# Reading an antibody interface with an oyster JmjC protein

The starting design is an antibody Fv that sits mainly on loops of the jmjC domain-containing protein 8-like from Saccostrea cucullata. All structures and outcomes here are model predictions, and none comes from an experiment.

Target sequence: MTLHYKFQDGVDDSIFFLGASSSGVSFHKHADAWNRVIYGQKRWFLFPSTHTPPGGVYPGFTQMEWYDRIYPSLSGEDLPMECVQEAGEILYLPEGTYHGTINLGDTVAIGIQKKEASIETEKLFYK

Starting design: VH: QVQLQQSGAELMKPGASVKISCKATGYDEDYYYIEWVKQRPGHGLEWIGEIDLDDGYAHYNEKFKGKATFTADKSSNTAYMQLSSLTSEDSAVYYCARPDDPYNGAIIYWGQGTSVTVSS VL: DIKMTQSPSSMYASLGERVTITCKASQDLFDLLNWFQQKPGKSPKTLIYRAEKLADGVPSRFSGSGSGQDYSLTISSLEYEDMGIYYCLQEFKPPRTFGSGTKLEIK

The two are predicted to dock like this:
Amino acid sequence: MTLHYKFQDGVDDSIFFLGASSSGVSFHKHADAWNRVIYGQKRWFLFPSTHTPPGGVYPGFTQMEWYDRIYPSLSGEDLPMECVQEAGEILYLPEGTYHGTINLGDTVAIGIQKKEASIETEKLFYK
Amino acid sequence: QVQLQQSGAELMKPGASVKISCKATGYDEDYYYIEWVKQRPGHGLEWIGEIDLDDGYAHYNEKFKGKATFTADKSSNTAYMQLSSLTSEDSAVYYCARPDDPYNGAIIYWGQGTSVTVSS
Amino acid sequence: DIKMTQSPSSMYASLGERVTITCKASQDLFDLLNWFQQKPGKSPKTLIYRAEKLADGVPSRFSGSGSGQDYSLTISSLEYEDMGIYYCLQEFKPPRTFGSGTKLEIK
């Protein structure tokens, strides 16, 4: 189970994430966003805006179900880009990037999603 | 609650272009895709492609590249499909359709259809 | 592209009869298969999503089953209002592809 608490602060949405191990967010896309892991680890699966993830966007599958059932069968063009985000690291997601996540262990993160691109928001998370 | 209203029937000459509209109302802000589907009598249903109303990105069935062009007007929640260089093979009923999250992203909502007839 | 082989292409059945329509995919769909009904002159109507789940407002005589590459739509007891054309659709990945349709007529 992943809990999200969303705040609106002028131009941007701030999102607080709490998730148990193996929880996560199914594939979706949105405006420019930054995600900082405070505690735990987050595994990311990414597709460019031009390549719809196999298994669909906003499916009823949990990301773990997708990982267990669909991911092992993917090859070639259908493979996602992947990374594991460690605590203290910040991930930048360009607008339109399809992404889904799985928490590795209990995970706490904070994200900012731009409604309009903002360079100043960008700088808040690099330190 | 979601409704898809398409523009009316079109009678066209070969070689012309036609633009069909699909206005969405009552949709969820988190899921803005509009699917386009072609139906010819005796030929079943063909997926033409999809467009995201939010960012305007489109994905086309390769069979329809160069034939169909999708655009969107986010402010009016309206998707458009233009068909170019019309031939008799373009005579069909064209549907817009929309997936929904409670249905695992399955196509659930269908427009009423727009008949395009290309006369020689 | 994922090929969808639907059978039969047409059939006649009696009122109250159990009807089964099948759809075979060229690869695993991971249950991302829908069934649609289209009555003459009407828009398609989704009956079943994710292989087996009944869409809202669809009579319980309709059911879906199957997994992997092989899927079926069943009408437990045929009624007059069930006449029409039935399609399967895979939604696993683009391009979305439909079965060729099954025309169901009542004797």
């Amino acid at each position: 189970m992943t809990l999200h608490y969303k705040f609106q602060d002028g131009v941007d949405d701030s999102i607080f994430f709490l998730g148990a191990s193996s929880s996560g967010v199914s594939f979706h896309k949105h405006a420019d966003a930054w995600n900082r892991v405070i505690y735990g680890q987050k595994r990311w699966f990414l597709f460019p805006s031009t390549h719809t993830p196999p298994g669909g966007v906003y499916p009823g599958f949990t990301q773990m179900e997708w990982y267990d059932r669909i991911y092992p069968s993917l090859s070639g063009e259908d493979l996602p880009m992947e990374c594991v985000q460690e605590a203290g690291e910040i991930l930048y997601l360009p607008e339109g990037t399809y992404h889904g996540t799985i928490n590795l262990g209990d995970t706490v993160a904070i994200g900012i999603q731009k409604k309009e691109a903002s360079i100043e928001t960008e700088k808040l998370f690099y330190k | 609650q979601v409704q898809l209203q398409q523009s009316g029937a079109e009678l066209m000459k070969p070689g012309a272009s036609v633009k069909i509209s699909c206005k969405a109302t009552g949709y969820d802000e988190d899921y803005y895709y509009i699917e386009w589907v072609k139906q010819r009598p005796g030929h079943g249903l063909e997926w033409i492609g999809e467009i995201d109303l939010d960012d305007g990105y489109a994905h086309y069935n390769e069979k329809f590249k160069g034939k169909a062009t999708f655009t969107a007007d986010k402010s009016s929640n309206t998707a458009y499909m233009q068909l170019s260089s019309l031939t008799s093979e373009d005579s069909a009923v064209y549907y817009c359709a929309r997936p929904d999250d409670p249905y695992n992203g399955a196509i659930i909502y269908w427009g009423q259809g727009t008949s395009v007839t290309v006369s020689s | 592209d994922i090929k969808m082989t639907q059978s039969p292409s047409s059939m006649y059945a009696s009122l109250g009869e159990r009807v089964t329509i099948t759809c075979k995919a060229s690869q695993d769909l991971f249950d991302l298969l829908n069934w649609f009904q289209q009555k003459p002159g009407k828009s398609p109507k989704t009956l079943i999503y994710r292989a087996e789940k009944l869409a809202d407002g669809v009579p319980s005589r309709f059911s879906g089953s199957g997994s992997g590459q092989d899927y079926s739509l069943t009408i437990s007891s045929l009624e007059y209002e069930d006449m029409g054309i039935y399609y399967c659709l895979q939604e696993f990945k683009p391009p979305r592809t439909f079965g060729s349709g099954t025309k169901l007529e009542i004797k």

HC and LC mark the antibody's heavy and light chains, and residues without either label belong to the target. Numbering runs sequentially along each chain, without an antibody numbering scheme.

HC D52 and HC D55 form salt bridges with the target's K29, while HC H59 hydrogen-bonds to T52 and the S49 backbone. Along the same target loop, LC F92 lies against P54 and G55, and HC Y31 against Y58. LC F30 and LC D31 meet the helix bearing R69.

Each variant is built on and compared with the reference, the best design so far.

## CDR-L1 and CDR-H3

What happens when LC F30I and LC L32I put isoleucines into CDR-L1?

Result: The variant scores below the reference and is set aside. LC I30 still rests on R69 and I70, and LC I32 on G55 and F61, so the contacts alone do not explain the drop. Isoleucine branches close to the backbone and may fit less well, but either mutation could be responsible.

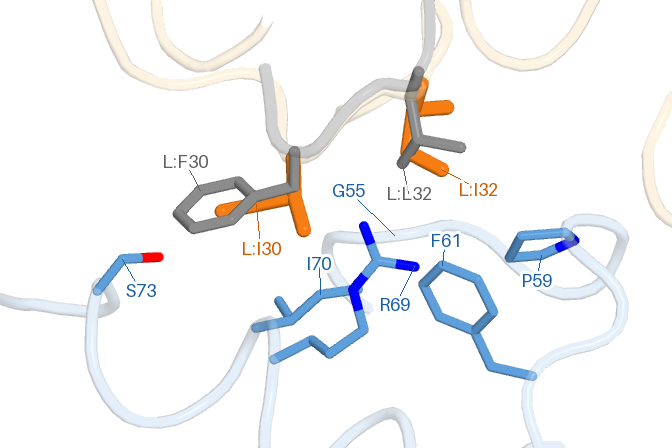
LC F30I and LC L32I near target G55, F61, R69 and I70, with old side chains in gray, new ones in orange and target residues in blue. The close-ups each come from a single predicted structure, whose polar contacts are dashed; the discussion ignores those that don't recur across predictions.

How does HC D101E, a longer acid in CDR-H3, fare?

Result: The predicted effect is neutral, and the reference stays. The aspartate lies against Y58, whereas the glutamate hydrogen-bonds to Y58 and touches P59. A new hydrogen bond need not bring a gain, perhaps because polar groups give up bonds to water to form it.

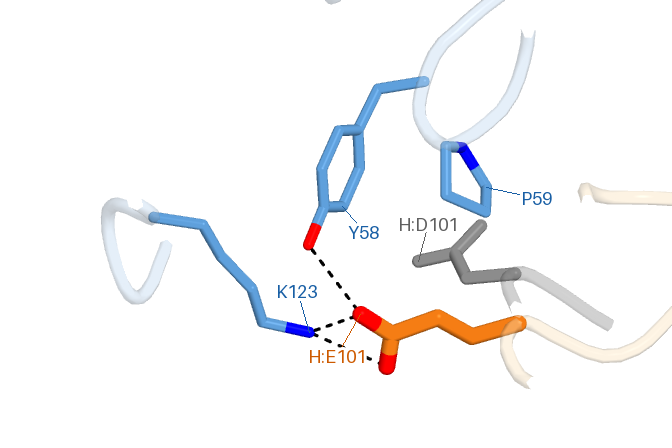
HC D101E with target Y58, P59 and K123.

What about the same lengthening in CDR-L1, with LC D31E?

Result: The modelled interaction gets stronger, and LC D31E is carried forward. Both acids form a salt bridge with R69 on the target helix. Glutamate's extra methylene may let the charges meet with less strain, though the contacts do not show this.

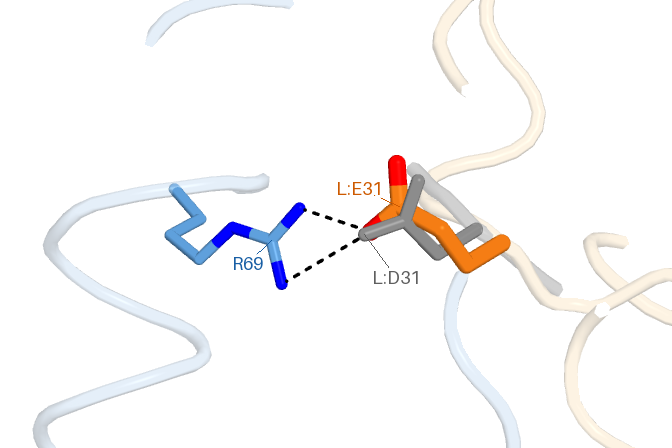
LC D31E beside target R69.

## Around K29 and the T52–F61 loop

What follows from pairing HC D52F with LC L32R?

Result: This variant underperforms badly in silico and is dropped. In the reference, HC D52 touches K29 and pairs with its charge, while LC L32 covers G55 and F61. The variant cannot be placed reliably, so its contacts are unknown. Removing an acid from beside a lysine and putting a charge against a nonpolar patch are both plausible causes.

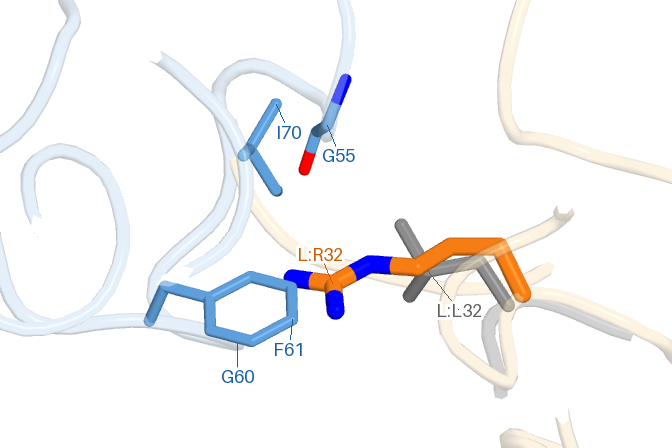
LC L32R, overlaid on the earlier design's pose, with target G55, G60, F61 and I70.

How does the design respond to LC F92S, a small polar residue in CDR-L3?

Result: The predicted effect is strongly negative, so the phenylalanine stays. LC F92 nestles against P54, G55 and I70, and its backbone hydrogen-bonds to that of G55. With serine, no dependable arrangement of the complex emerges. The ring probably acts as an anchor, spanning loop and helix in a way serine cannot.

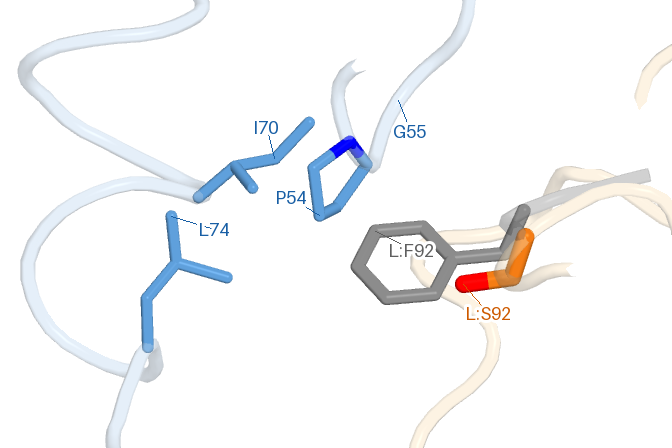
LC F92S, overlaid on the earlier design's pose, with target P54, G55, I70 and L74.

Further along CDR-L3, what does LC P94N do?

Result: It outperforms the reference in silico and is kept. Proline only rests against T52, while asparagine hydrogen-bonds to it, and a polar partner may suit the threonine better. Elsewhere, HC D52 loses its packing against K29 but keeps the salt bridge.

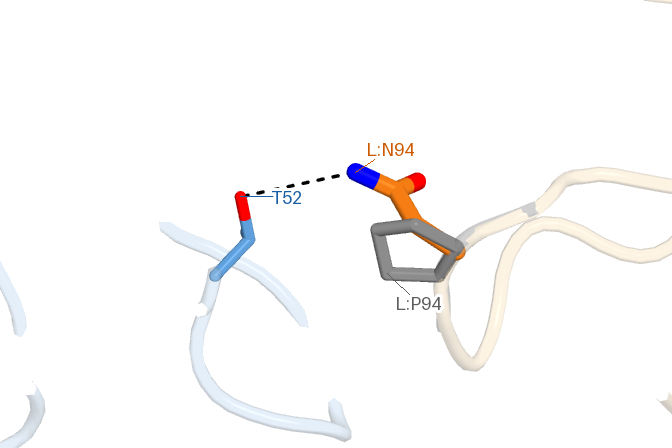
LC P94N beside target T52.

What if HC N104F adds a ring to CDR-H3 while LC F30Q puts an amide in CDR-L1?

Result: The pair scores far below the reference and is discarded. Beforehand, HC N104 only grazes P59, and LC F30 leans on R69 and I70. Afterwards, the antibody's placement is too uncertain to read. Both variants that replace LC F30 lose ground, hinting that its ring matters, but each carries another mutation.

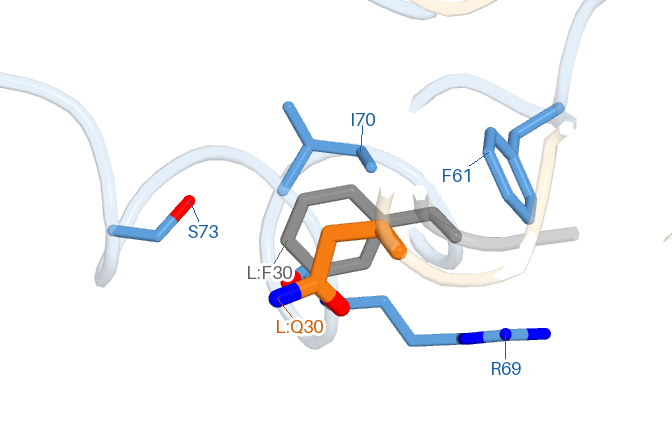
LC F30Q with target F61, R69, I70 and S73.

## CDR-H2 and the surrounding loops

How do HC H59L and LC K93N fare together?

Result: The modelled interaction gets much weaker, and neither is kept. HC H59 hydrogen-bonds to T52, Y98 and the S49 backbone while lying against T50 and Y98. Leucine has no polar side-chain atoms and retains only the T50 contact. LC K93 touches P54 and forms a salt bridge with D78, whereas asparagine offers just a hydrogen bond to D78. The antibody also shifts on the target, and losses at either site could contribute.

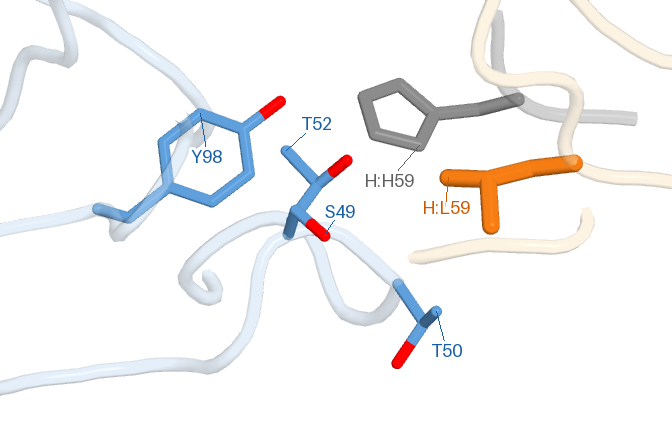
HC H59L with target S49, T50, T52 and Y98.

What comes of combining HC Y57Q with HC D101E?

Result: The predicted effect is positive, and both mutations enter the reference. HC Y57 rests on S49 and G96. Glutamine still touches S49 and adds hydrogen bonds to K29, Y98 and the S49 backbone, while HC Y33 gains a hydrogen bond to K29. HC E101 reaches Y58, where the aspartate by now has no lasting contact.

Because HC D101E alone is neutral in the starting design, the glutamine's polar network is the likelier source of the gain. HC Y57Q is not tested alone, however, so the mutations may work together.

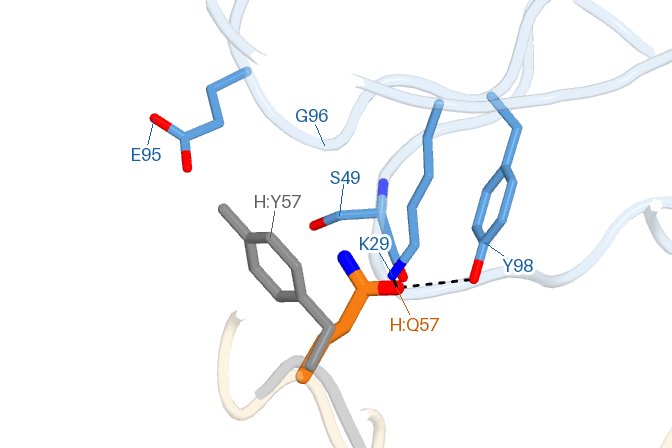
HC Y57Q with target K29, S49, G96 and Y98.

Does adding a hydroxyl to CDR-H3 through HC A106S change the picture?

Result: The variant scores about level with the reference and is not adopted. Neither alanine nor serine stays in contact with the target, which may be why. Elsewhere, HC Q57 settles against K29 and LC R50 loses its contact with F61, with no clear net effect.

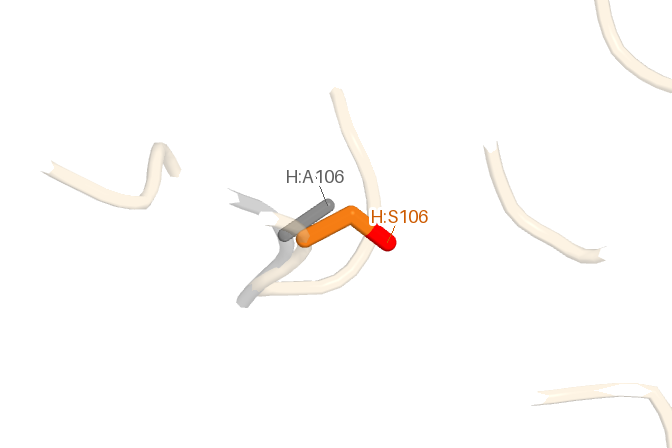
HC A106S, with no target residue close enough to be drawn.

What is the effect of HC D54N, which turns a CDR-H2 acid into an amide?

Result: The modelled interaction is essentially unchanged, and the aspartate remains. Neither side chain engages the target steadily. Unlike the nearby acids that pair with K29, this one has no partner, so its charge appears dispensable. HC Y33 loses its hydrogen bond to K29 without evident cost.

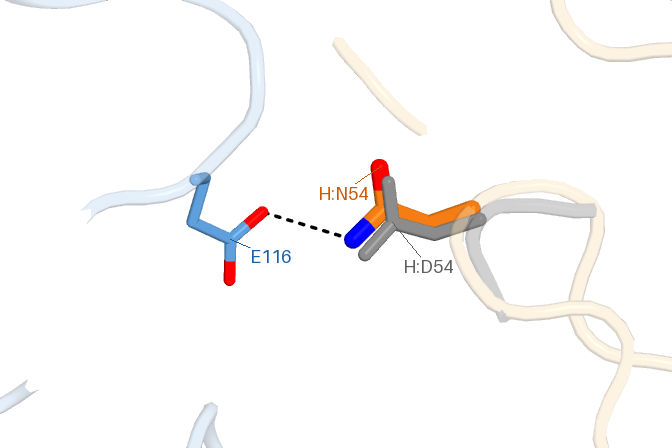
HC D54N with target E116.

How does exchanging one ring for another, in HC H59F, turn out?

Result: It underperforms in silico, so histidine is retained. Phenylalanine lies against S49, T50, H51 and Y98, but lacks the histidine's hydrogen bonds to T52 and the S49 backbone. Broader packing apparently cannot replace those bonds, a reading that also fits the earlier leucine variant.

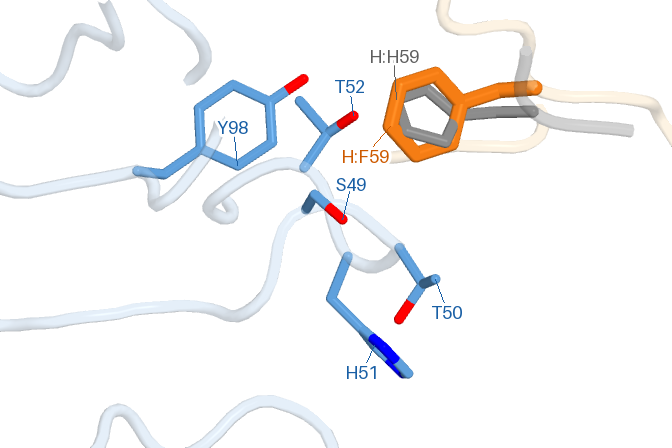
HC H59F with target S49, T50, H51, T52 and Y98.

## Contacts at Y58, P54 and S49

In CDR-H1, what does HC Y31F do?

Result: There is little predicted difference, and the reference stands. Either ring rests on Y58, suggesting that the hydroxyl of HC Y31 contributes little. Meanwhile, HC Q57 gains a hydrogen bond to S49, and HC D54 comes near the similarly charged E116.

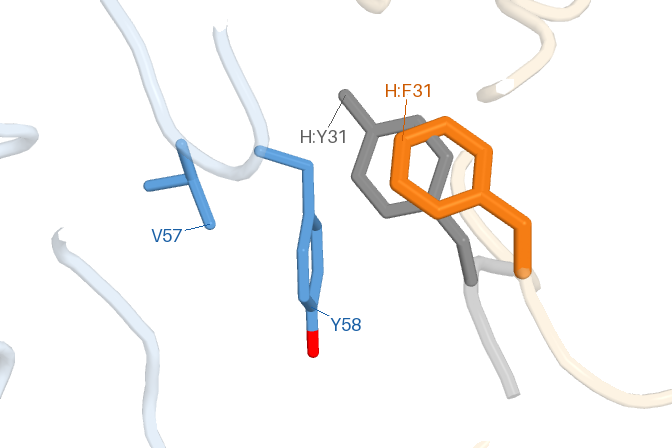
HC Y31F with target V57 and Y58.

What happens with LC F92I, an aliphatic side chain in place of an aromatic one?

Result: The modelled interaction weakens, and the mutation is left behind. The backbone hydrogen bond with G55 survives, but the packing against P54, G55 and I70 disappears. Taken with the serine variant, this suggests that the site needs the ring's size and shape as well as its nonpolar character.

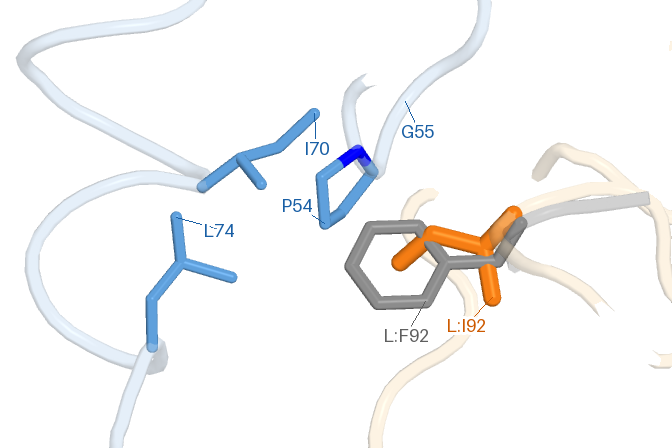
LC F92I with target P54, G55, I70 and L74.

Where does the combination of HC Q57S and LC K93R land?

Result: It scores below the reference, which is kept. The shorter serine hydrogen-bonds to K29 but loses glutamine's links to S49 and Y98. Arginine preserves the salt bridge with D78 but gives up lysine's contact with P54. Either loss could account for the decline.

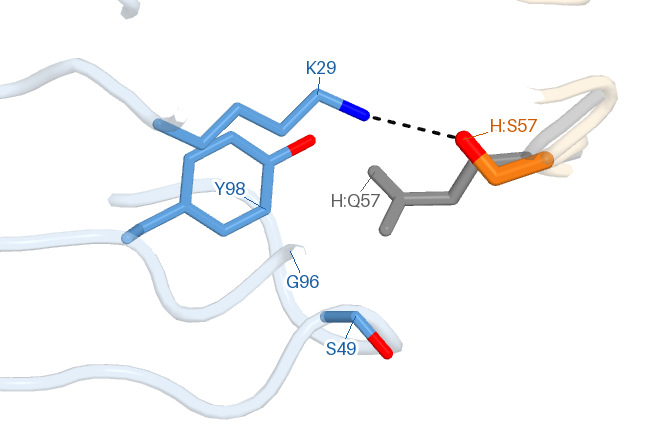
HC Q57S with target K29, S49, G96 and Y98.

## The whole interface

The best design carries HC Y57Q, HC D101E, LC D31E and LC P94N. It scores far above the starting design, and its interface is predicted with confidence.

Final design: VH: QVQLQQSGAELMKPGASVKISCKATGYDEDYYYIEWVKQRPGHGLEWIGEIDLDDGQAHYNEKFKGKATFTADKSSNTAYMQLSSLTSEDSAVYYCARPDEPYNGAIIYWGQGTSVTVSS VL: DIKMTQSPSSMYASLGERVTITCKASQDLFELLNWFQQKPGKSPKTLIYRAEKLADGVPSRFSGSGSGQDYSLTISSLEYEDMGIYYCLQEFKNPRTFGSGTKLEIK

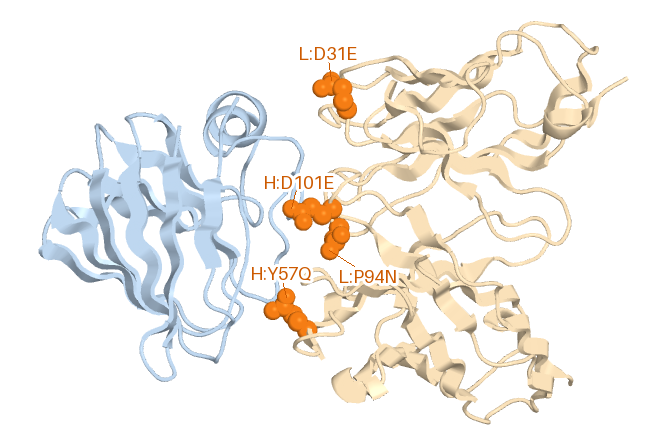
The final complex, with the target in pale blue, the antibody in pale orange and side chains that differ from the start as orange spheres.

Around the target's K29, S49, T52 and Y98, the predictions favor polar partners. Acids at HC 52 and HC 55 pair with the lysine, while HC Y33, HC Q57 and HC H59 supply hydrogen bonds. Asparagine is also preferred to proline at LC 94, although its bond to T52 is not among the final model's contacts.

Across P54, G55, F61 and I70, the predictions favor well-shaped nonpolar side chains. The case for phenylalanine at LC 92 is clearest, while support for LC F30 and LC L32 comes only from paired mutations. Complementary charges flank this patch, with glutamate at LC 31 facing R69 and lysine at LC 93 facing D78. Against Y58, either tyrosine or phenylalanine serves at HC 31.

The predictions argue against shrinking LC F92 or replacing HC H59 with a nonpolar residue. More tentatively, they disfavor removing the acid at HC 52, adding a charge at LC 32 or shortening HC Q57.